Engineer: The surface our binder covers is a stretch of helices and an adjoining loop on a MarR family transcriptional regulator from Actinomycetes, where aromatic and aliphatic side chains lie beside several arginines.

The target is: MRSLTDTTTDQAPADPGADDDSLATQPIGYWSGVVHAAVTRHLRDAMARIDVTQPQYWVLNRVNGGPVAPSREEVVIQLTPLADGPHEIARVVDQLLHRGWLRIDAGQRLQLTDAGEAARLRLRESVTELRAVVHEGISDEEYVAALKVLRRMVANVGDNEGS

The starting minibinder, 78 residues long, is: QRRRVTGRQVRVFKSFLREFEELLERAEKVKRKRDDDGDDSDDEEEEIIFLIDFFFDIFFIFLSRFSPEQLRELLRAQ

In silico complex, binder last:
Amino acid sequence: MRSLTDTTTDQAPADPGADDDSLATQPIGYWSGVVHAAVTRHLRDAMARIDVTQPQYWVLNRVNGGPVAPSREEVVIQLTPLADGPHEIARVVDQLLHRGWLRIDAGQRLQLTDAGEAARLRLRESVTELRAVVHEGISDEEYVAALKVLRRMVANVGDNEGS
Amino acid sequence: QRRRVTGRQVRVFKSFLREFEELLERAEKVKRKRDDDGDDSDDEEEEIIFLIDFFFDIFFIFLSRFSPEQLRELLRAQ
């Protein structure tokens, strides 16, 4: 009914300007994949802005992530299953030590230097900004409702496998 | 290319899950303290959210390296 020549598009939500009925028929898997890809690209962009690779990001957060600083060996053991080869994490730790973002303390534990902490906090700031962008114009109620729908779909599929 | 899930990989994955659960409990504590106090917890809350995203990145990467058969085996272990 509404003409494509209508230039005023800031209508009430009930205006079907873009095939709401058509949207309701689209598979959830398509849109969940699109959202995941978009968010992942932005996370990767945040890493790239401060010249941080994904394995370096993992190590930075592993070193900062617990009440007790980890040893080099602990970081390598924990992250190697994620890596592309058995030596990648050890090389990444060496890169960060050389870059001056990590140091080894007297107890043989890895510590973030001031430069390493600044890099981690810069990345944290970018991720926080990404989250704010993703949620722009979305109320907490809308977000929670969307997640409840997704959780219910997961539950429904699990119940049907029992049949 | 990909191999069957090893016992070491399962143990590492479960260790990350336990840490993630502890982080979520820490997050609940911080939210209660903020509601009561409403002051210094904003940075702690932002840090916790950042760490939650870090764990999700790890879980996504970890699970993306498993075959469908390996994923079924891991989930069956509960």
């Amino acid at each position: 009914m509404r003409s494509l020549t209508d230039t005023t598009t800031d209508q009430a939500p009930a205006d079907p300007g873009a095939d709401d009925d058509s949207l309701a028929t689209q598979p959830i898997g398509y849109w969940s994949g699109v959202v995941h890809a978009a968010v992942t690209r932005h996370l990767r962009d945040a890493m790239a802005r401060i010249d941080v690779t994904q394995p370096q990001y993992w190590v930075l957060n592993r070193v900062n992530g617990g009440p007790v600083a980890p040893s080099r060996e602990e970081v390598v053991i924990q992250l190697t299953p994620l890596a592309d080869g058995p030596h990648e994490i050890a090389r990444v730790v060496d890169q960060l030590l050389h870059r001056g973002w990590l140091r080894i303390d007297a107890g043989q534990r890895l510590q973030l230097t001031d430069a390493g902490e600044a890099a981690r906090l810069r990345l944290r700031e970018s991720v926080t900004e990404l989250r704010a962008v993703v949620h722009e114009g979305i109320s907490d109620e809308e977000y929670v409702a969307a997640l409840k729908v997704l959780r219910r779909m997961v539950a429904n599929v699990g119940d049907n496998e029992g049949s | 290319q990909r191999r069957r899930v090893t016992g070491r990989q399962v143990r590492v994955f479960k260790s990350f899950l336990r840490e993630f659960e502890e982080l979520l409990e820490r997050a609940e504590k911080v939210k209660r303290k903020r509601d009561d106090d409403g002051d210094d917890s904003d940075d702690e809350e932002e840090e916790i959210i950042f760490l939650i995203d870090f764990f999700f990145d790890i879980f996504f990467i970890f699970l993306s390296r498993f075959s469908p058969e390996q994923l079924r085996e891991l989930l069956r272990a509960q």

Analyst: The structures and binding effects we discuss are all model predictions, and none is an experimental finding. Every swap is in the binder, and each candidate builds on the current lead, initially the starting design.

Engineer: In the binder's second helix, Phe54 rests against target Tyr57, Trp58 and Asn61, while Arg65 contacts target Leu82 and Asp84. So if I introduce F54N and R65K, does predicted binding go down?

Analyst: Yes, it drops sharply. No reliable bound arrangement emerges, so the contacts can't explain why. The starting design stays.

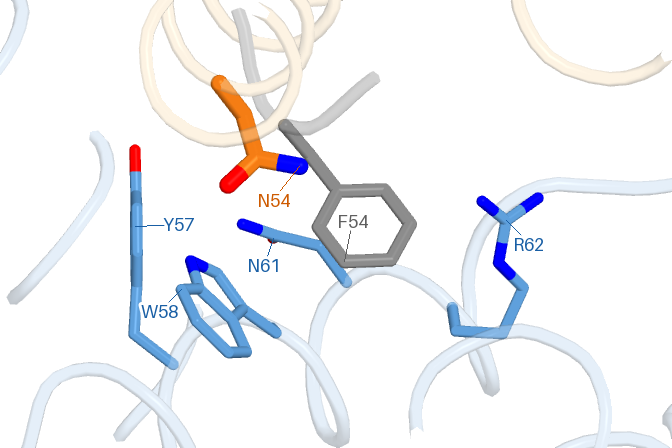
F54N beside target Tyr57, Trp58 and Asn61, with the old side chain gray, the new one orange and target residues blue. Dashes in these pictures mark polar contacts in a single prediction; only those that persist from model to model count as bonds in the text.

Engineer: Binder Ile58, a turn along from Phe54, touches target Leu82. Is F54N with I58M neutral as far as binding goes?

Analyst: No, it's predicted to be beneficial, and becomes the current lead. Asn54 hydrogen-bonds to target Asn61 and makes a backbone hydrogen bond with Tyr57. Met58 reaches both Trp58 and Leu82 on the target, perhaps replacing packing that the phenylalanine supplied.

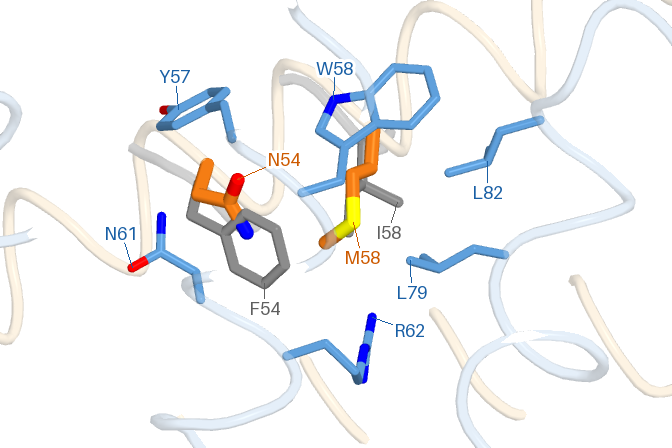
F54N and I58M with target Tyr57, Trp58, Asn61 and Leu82.

Engineer: Near that new asparagine, binder Asp57 hydrogen-bonds to target Gln54 and Trp58. I'm curious whether N54R with D57H leaves the target bound more firmly.

Analyst: No, far less firmly in the prediction, with no convincing complex. Larger side chains may not fit where two short polar ones form hydrogen bonds.

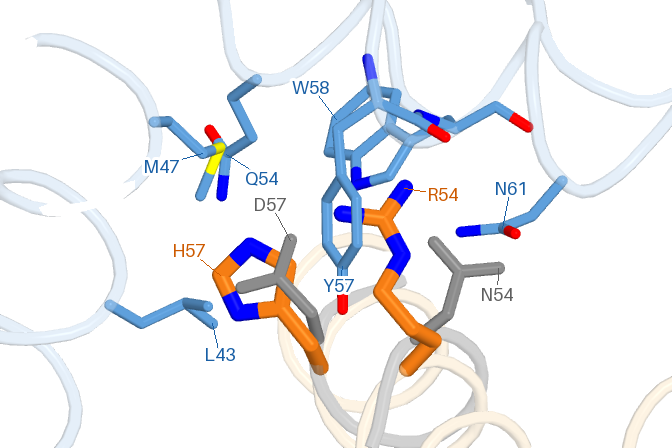
N54R and D57H overlaid on the earlier pose, near target Gln54, Tyr57, Trp58 and Asn61.

Engineer: Binder Arg65 hydrogen-bonds to the backbone of target Leu82 and Ala83 and pairs with Asp84. Judge R65K alone: does binding drop?

Analyst: No, predicted binding climbs, and we keep the swap. Lysine makes the same contacts, so they don't explain the gain. This lead differs from the first candidate only by Met58, which suggests that Asn54 and Lys65 together depend on that methionine.

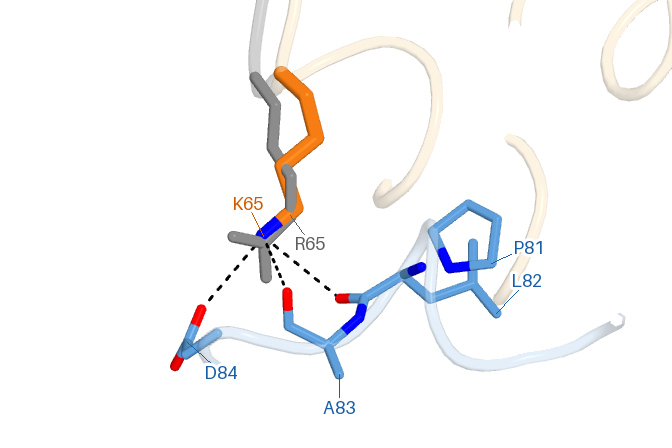
R65K beside target Leu82, Ala83 and Asp84.

Engineer: Consider F16E, D43S, E46A and N54K. First-helix Phe16 touches target Leu82, Asp43 and Glu46 pair with target Arg124, and Asn54 bonds to target Asn61. Does this raise, lower or preserve binding?

Analyst: It lowers predicted binding greatly, leaving no dependable placement. Removing two salt bridges and adding a lysine near an arginine-rich surface could both hurt, but neither is isolated.

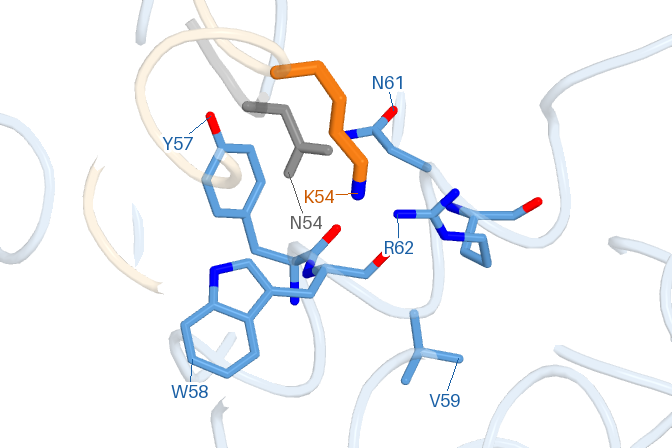
N54K overlaid on the earlier pose, near target Tyr57, Trp58, Asn61 and Arg62.

Engineer: Binder Phe50 nestles among target Tyr57, Asn61, Leu123, Arg124 and Val127, and binder Ile61 meets target Trp58 and Leu82. Glu46 and Lys65 hold their salt bridges to target Arg124 and Asp84. Say whether E46Y, F50Y, I61V and K65Y together raise binding.

Analyst: They don't; modelled binding falls steeply, and no clear complex forms. Trading two charged partners for bulky rings is one plausible cause.

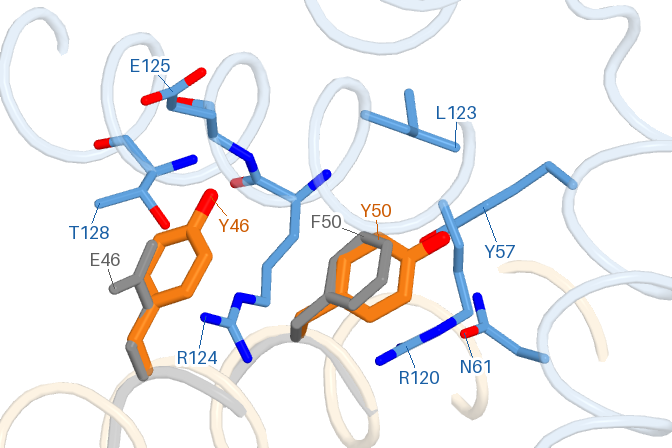
F50Y and E46Y overlaid on the earlier pose, near target Tyr57, Leu123, Arg124 and Thr128.

Engineer: Asp35, in the binder's first helix, has no lasting target contact, while Ile61 still meets target Trp58 and Leu82. If I introduce D35E and I61A, does binding go down?

Analyst: No, it's predicted to go up, and both swaps carry forward. Ala61 keeps touching target Trp58, binder Asp53 gains contact with target Val127, and binder Asp57 pairs with target Arg44. A smaller side chain may let the helix settle better, though Glu35 could contribute.

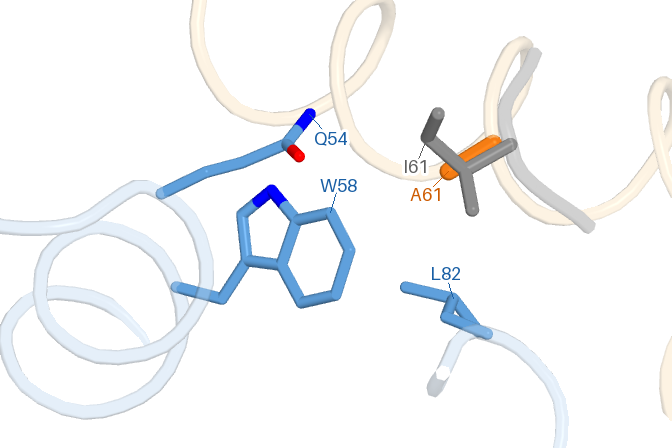
I61A with target Gln54, Trp58 and Leu82.

Engineer: Binder Ile49 lies against target Arg131, while Asn54, Asp57 and Ala61 cover the patch around target Tyr57 and Trp58. Is combining I49Y, N54H, D57K and A61G neutral for binding?

Analyst: No, it's predicted to be highly detrimental, with no trustworthy docking. Reversing Asp57's charge near target Arg44 could be costly, and glycine may loosen the helix.

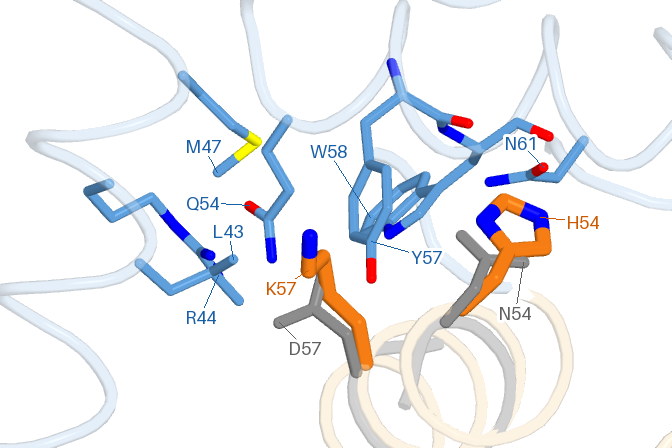
D57K and N54H overlaid on the earlier pose, near target Arg44, Gln54, Tyr57 and Trp58.

Engineer: Binder Glu47 bridges target Arg120 and Arg124 and hydrogen-bonds to Asn64. I'd appreciate your insight on whether E47K holds the target more firmly than the current lead does.

Analyst: No, much less firmly, as modelled. Lys47 only grazes target Arg124, and the glutamate's bonds are gone. This lone swap points to a need for negative charge facing those arginines.

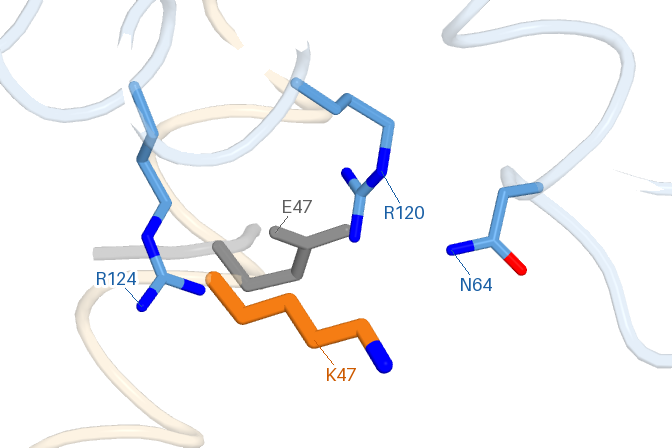
E47K with target Asn64, Arg120 and Arg124.

Engineer: Judge the candidate with V10I, F16L, D53E and F60N. Val10 has no regular partner, while Phe16, Asp53 and Phe60 touch target Leu82, Val127 and His36, respectively. Does binding drop?

Analyst: No, it climbs in the prediction, making this the current lead. Glu53 still touches target Val127, and the other three make no persistent contact. Binder Asn54 regains its hydrogen bond to target Asn61 and binder Arg72 pairs with target Glu161, though Lys65 loses its bridge to target Asp84. The binder may sit a little differently, but no single swap can take the credit.

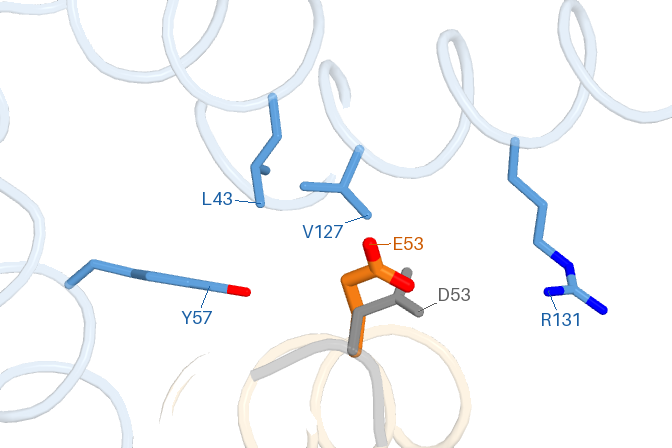
D53E among target Leu43, Tyr57, Val127 and Arg131.

Engineer: Consider V12T, where the first-helix valine leans on target Pro81. Does it raise, lower or preserve binding?

Analyst: It roughly preserves predicted binding. Threonine keeps the contact, probably because its shape resembles valine's. The current lead retains valine.

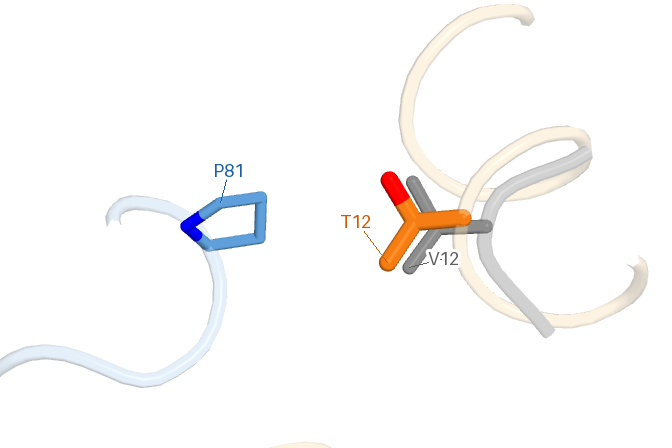
V12T beside target Pro81.

Engineer: Binder Asp43 pairs with target Arg124, Phe50 and Glu53 share target Val127, and Lys65 lies along target Pro81 to Ala83. Say whether D43N, F50Y, E53P and K65R raise binding.

Analyst: They don't; computed binding is far lower. Tyr50 keeps the ring's contacts and Arg65 pairs with target Asp84, but Asn43 offers target Arg124 only a hydrogen bond, and Pro53 scarcely reaches the target. A mid-helix proline is a likely culprit, though the lost charge or added hydroxyl may also matter.

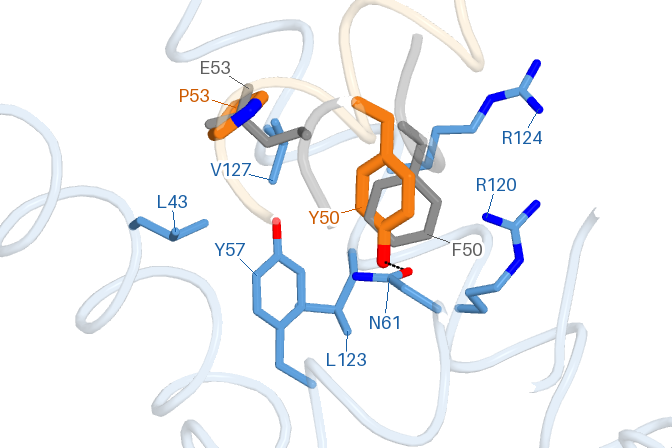
F50Y and E53P with target Tyr57, Asn61, Arg124 and Val127.

Engineer: Binder Val12, Ile49 and Asn54 contact target Pro81, Arg131 and Asn61, respectively, and first-helix Arg26 has no stable target partner. So if I introduce V12A, R26A, I49R and N54H, does binding go down?

Analyst: Yes, it's expected to drop. Arg49 puts positive charge beside target Arg131, and His54 lacks the hydrogen bond to target Asn61. Either could account for the loss.

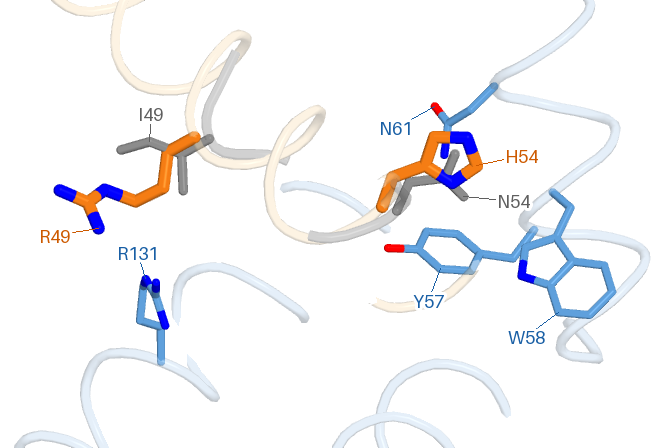
N54H and I49R with target Tyr57, Trp58, Asn61 and Arg131.

Engineer: Binder Glu46 grips target Arg124 and Thr128, and Asp57 bonds to target Gln54 and Trp58. Val12 and Glu53 touch target Pro81 and Val127. Are V12A, E46A, E53I and D57N neutral together?

Analyst: No, they're detrimental in the prediction. Asn57 retains the hydrogen bonds and Ile53 meets target Leu43 and Val127, but Ala46 only brushes target Arg124. Losing Glu46's bonds seems the simplest explanation, though it isn't tested alone.

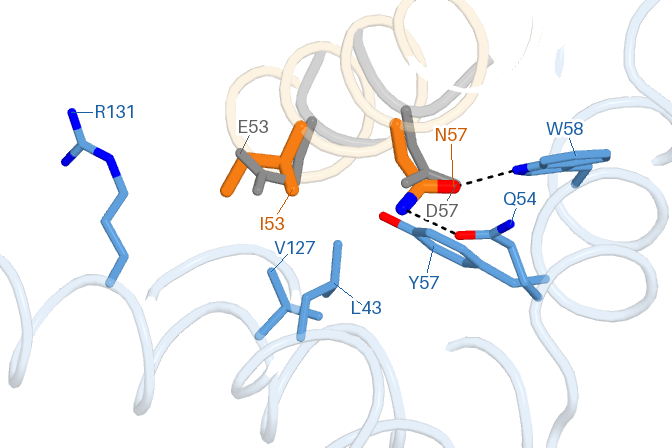
D57N and E53I with target Leu43, Gln54, Trp58 and Val127.

Engineer: Binder Phe62 covers target Pro81 and Leu82, while Arg2, in a binder loop, and third-helix Glu69 and Leu71 make no sustained contact. I'm curious whether R2G, F62Y, E69D and L71Q leave the target bound more firmly.

Analyst: No, about as firmly, by prediction, so the current lead stands. Tyr62 covers the same pair, apparently with room for its hydroxyl, and the others remain off the interface.

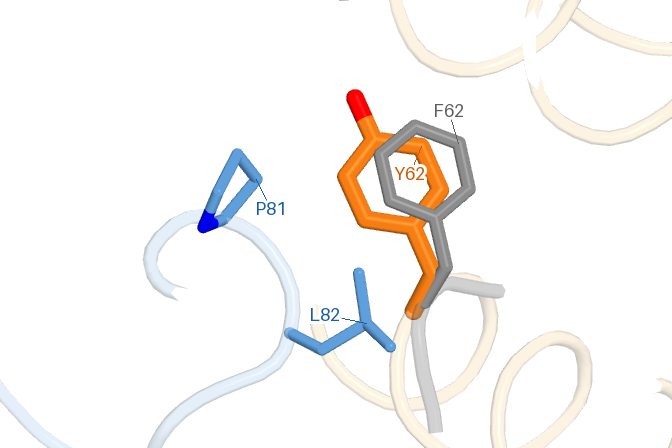
F62Y against target Pro81 and Leu82.

Engineer: Judge E46L, E47F, E53Y and N54D together. Glu46 and Glu47 both pair with target Arg124, Glu53 touches target Val127, and Asn54 bonds to target Asn61. Does binding drop?

Analyst: Yes, predicted binding drops heavily, and the binder finds no settled position. Hydrophobic side chains can't replace those salt bridges, which probably contributes.

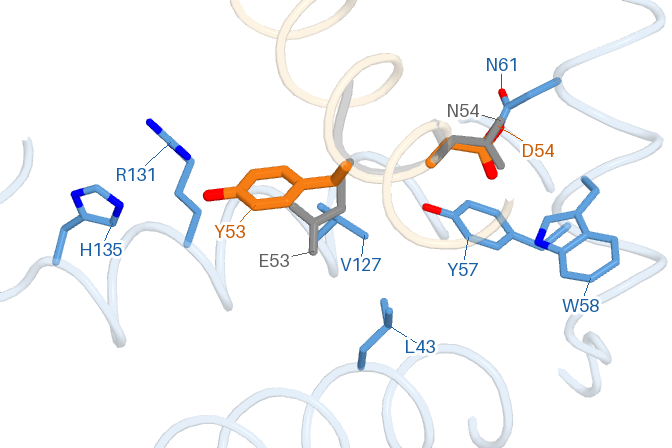
N54D and E53Y overlaid on the earlier pose, near target Tyr57, Asn61 and Val127.

Engineer: Consider F50R. The phenylalanine sits among target Tyr57, Asn61, Arg120, Leu123, Arg124 and Val127. Does the swap raise, lower or preserve binding?

Analyst: It lowers modelled binding drastically, with no credible bound structure. Arginine presumably brings positive charge into a largely nonpolar pocket already flanked by arginines.

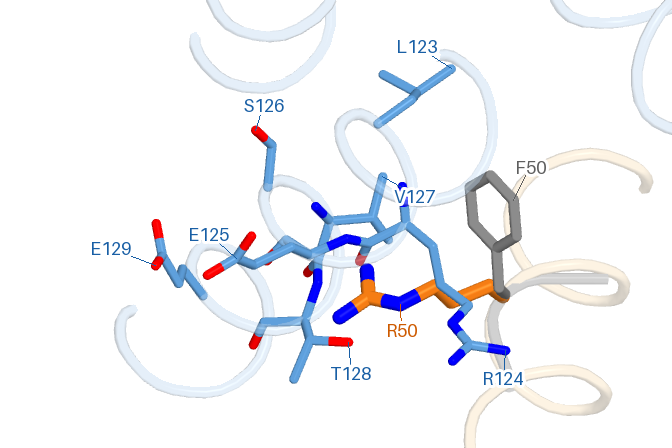
F50R overlaid on the earlier pose, near target Leu123, Arg124 and Val127.

Engineer: Arg72, in the binder's third helix, forms a salt bridge with target Glu161. Say whether R72G raises binding.

Analyst: It doesn't; predicted binding is about flat, and arginine stays. Gly72 hardly reaches target Glu161, so that bridge seems to add little.

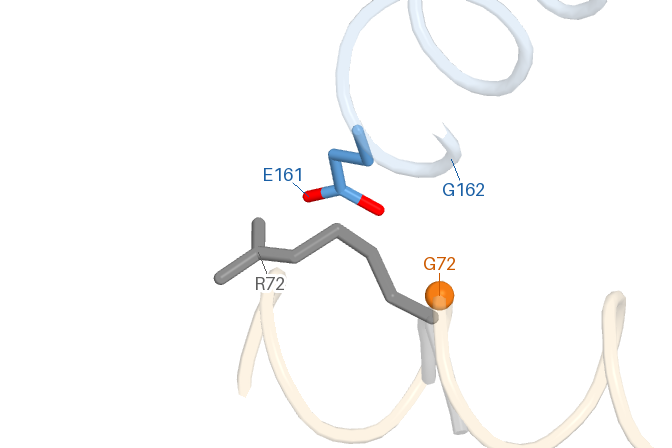
R72G near target Glu161 and Gly162.

Engineer: Which design comes out best overall?

Analyst: The current lead, carrying V10I, F16L, D35E, D53E, F54N, I58M, F60N, I61A and R65K. It's predicted to bind far better than the start, with a confidently modelled interface.

Its sequence is: QRRRVTGRQIRVFKSLLREFEELLERAEKVKRKREDDGDDSDDEEEEIIFLIENFFDMFNAFLSKFSPEQLRELLRAQ

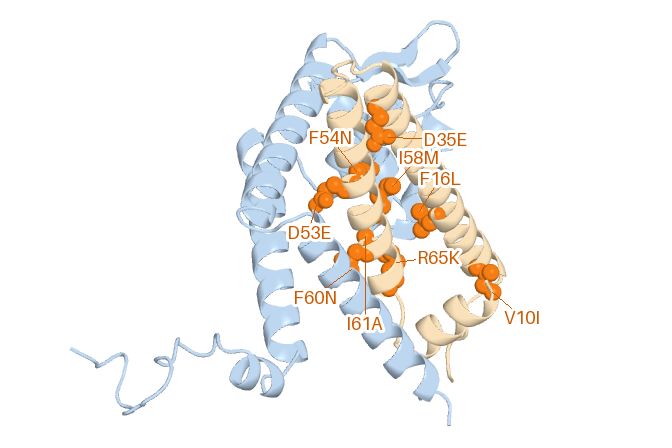
The whole final complex, with the target pale blue, the binder pale orange and side chains that differ from the start as orange spheres.

Engineer: What does this target want from a binder?

Analyst: The predictions favor an interface carried by the binder's second helix. Single swaps give the clearest support for Phe50 in the pocket by target Leu123 and Val127, and for acidic Glu47 facing target Arg120 and Arg124. Combined swaps suggest keeping binder Asp43 and Glu46 acidic too.

Around target Tyr57 and Trp58, they favor short polar side chains at binder positions 54 and 57, flexible methionine at 58 and small alanine at 61. Toward target Pro81 and Leu82, either phenylalanine or tyrosine serves at binder position 62, and lysine suits 65 when Met58 is present. Binder positions 12 and 72 look more forgiving.

Above all, the predictions argue against positive charge at binder positions 47 and 50. More tentatively, because those swaps come in groups, they disfavor positive charge at 49, 54 or 57, and proline or glycine within the binding helix.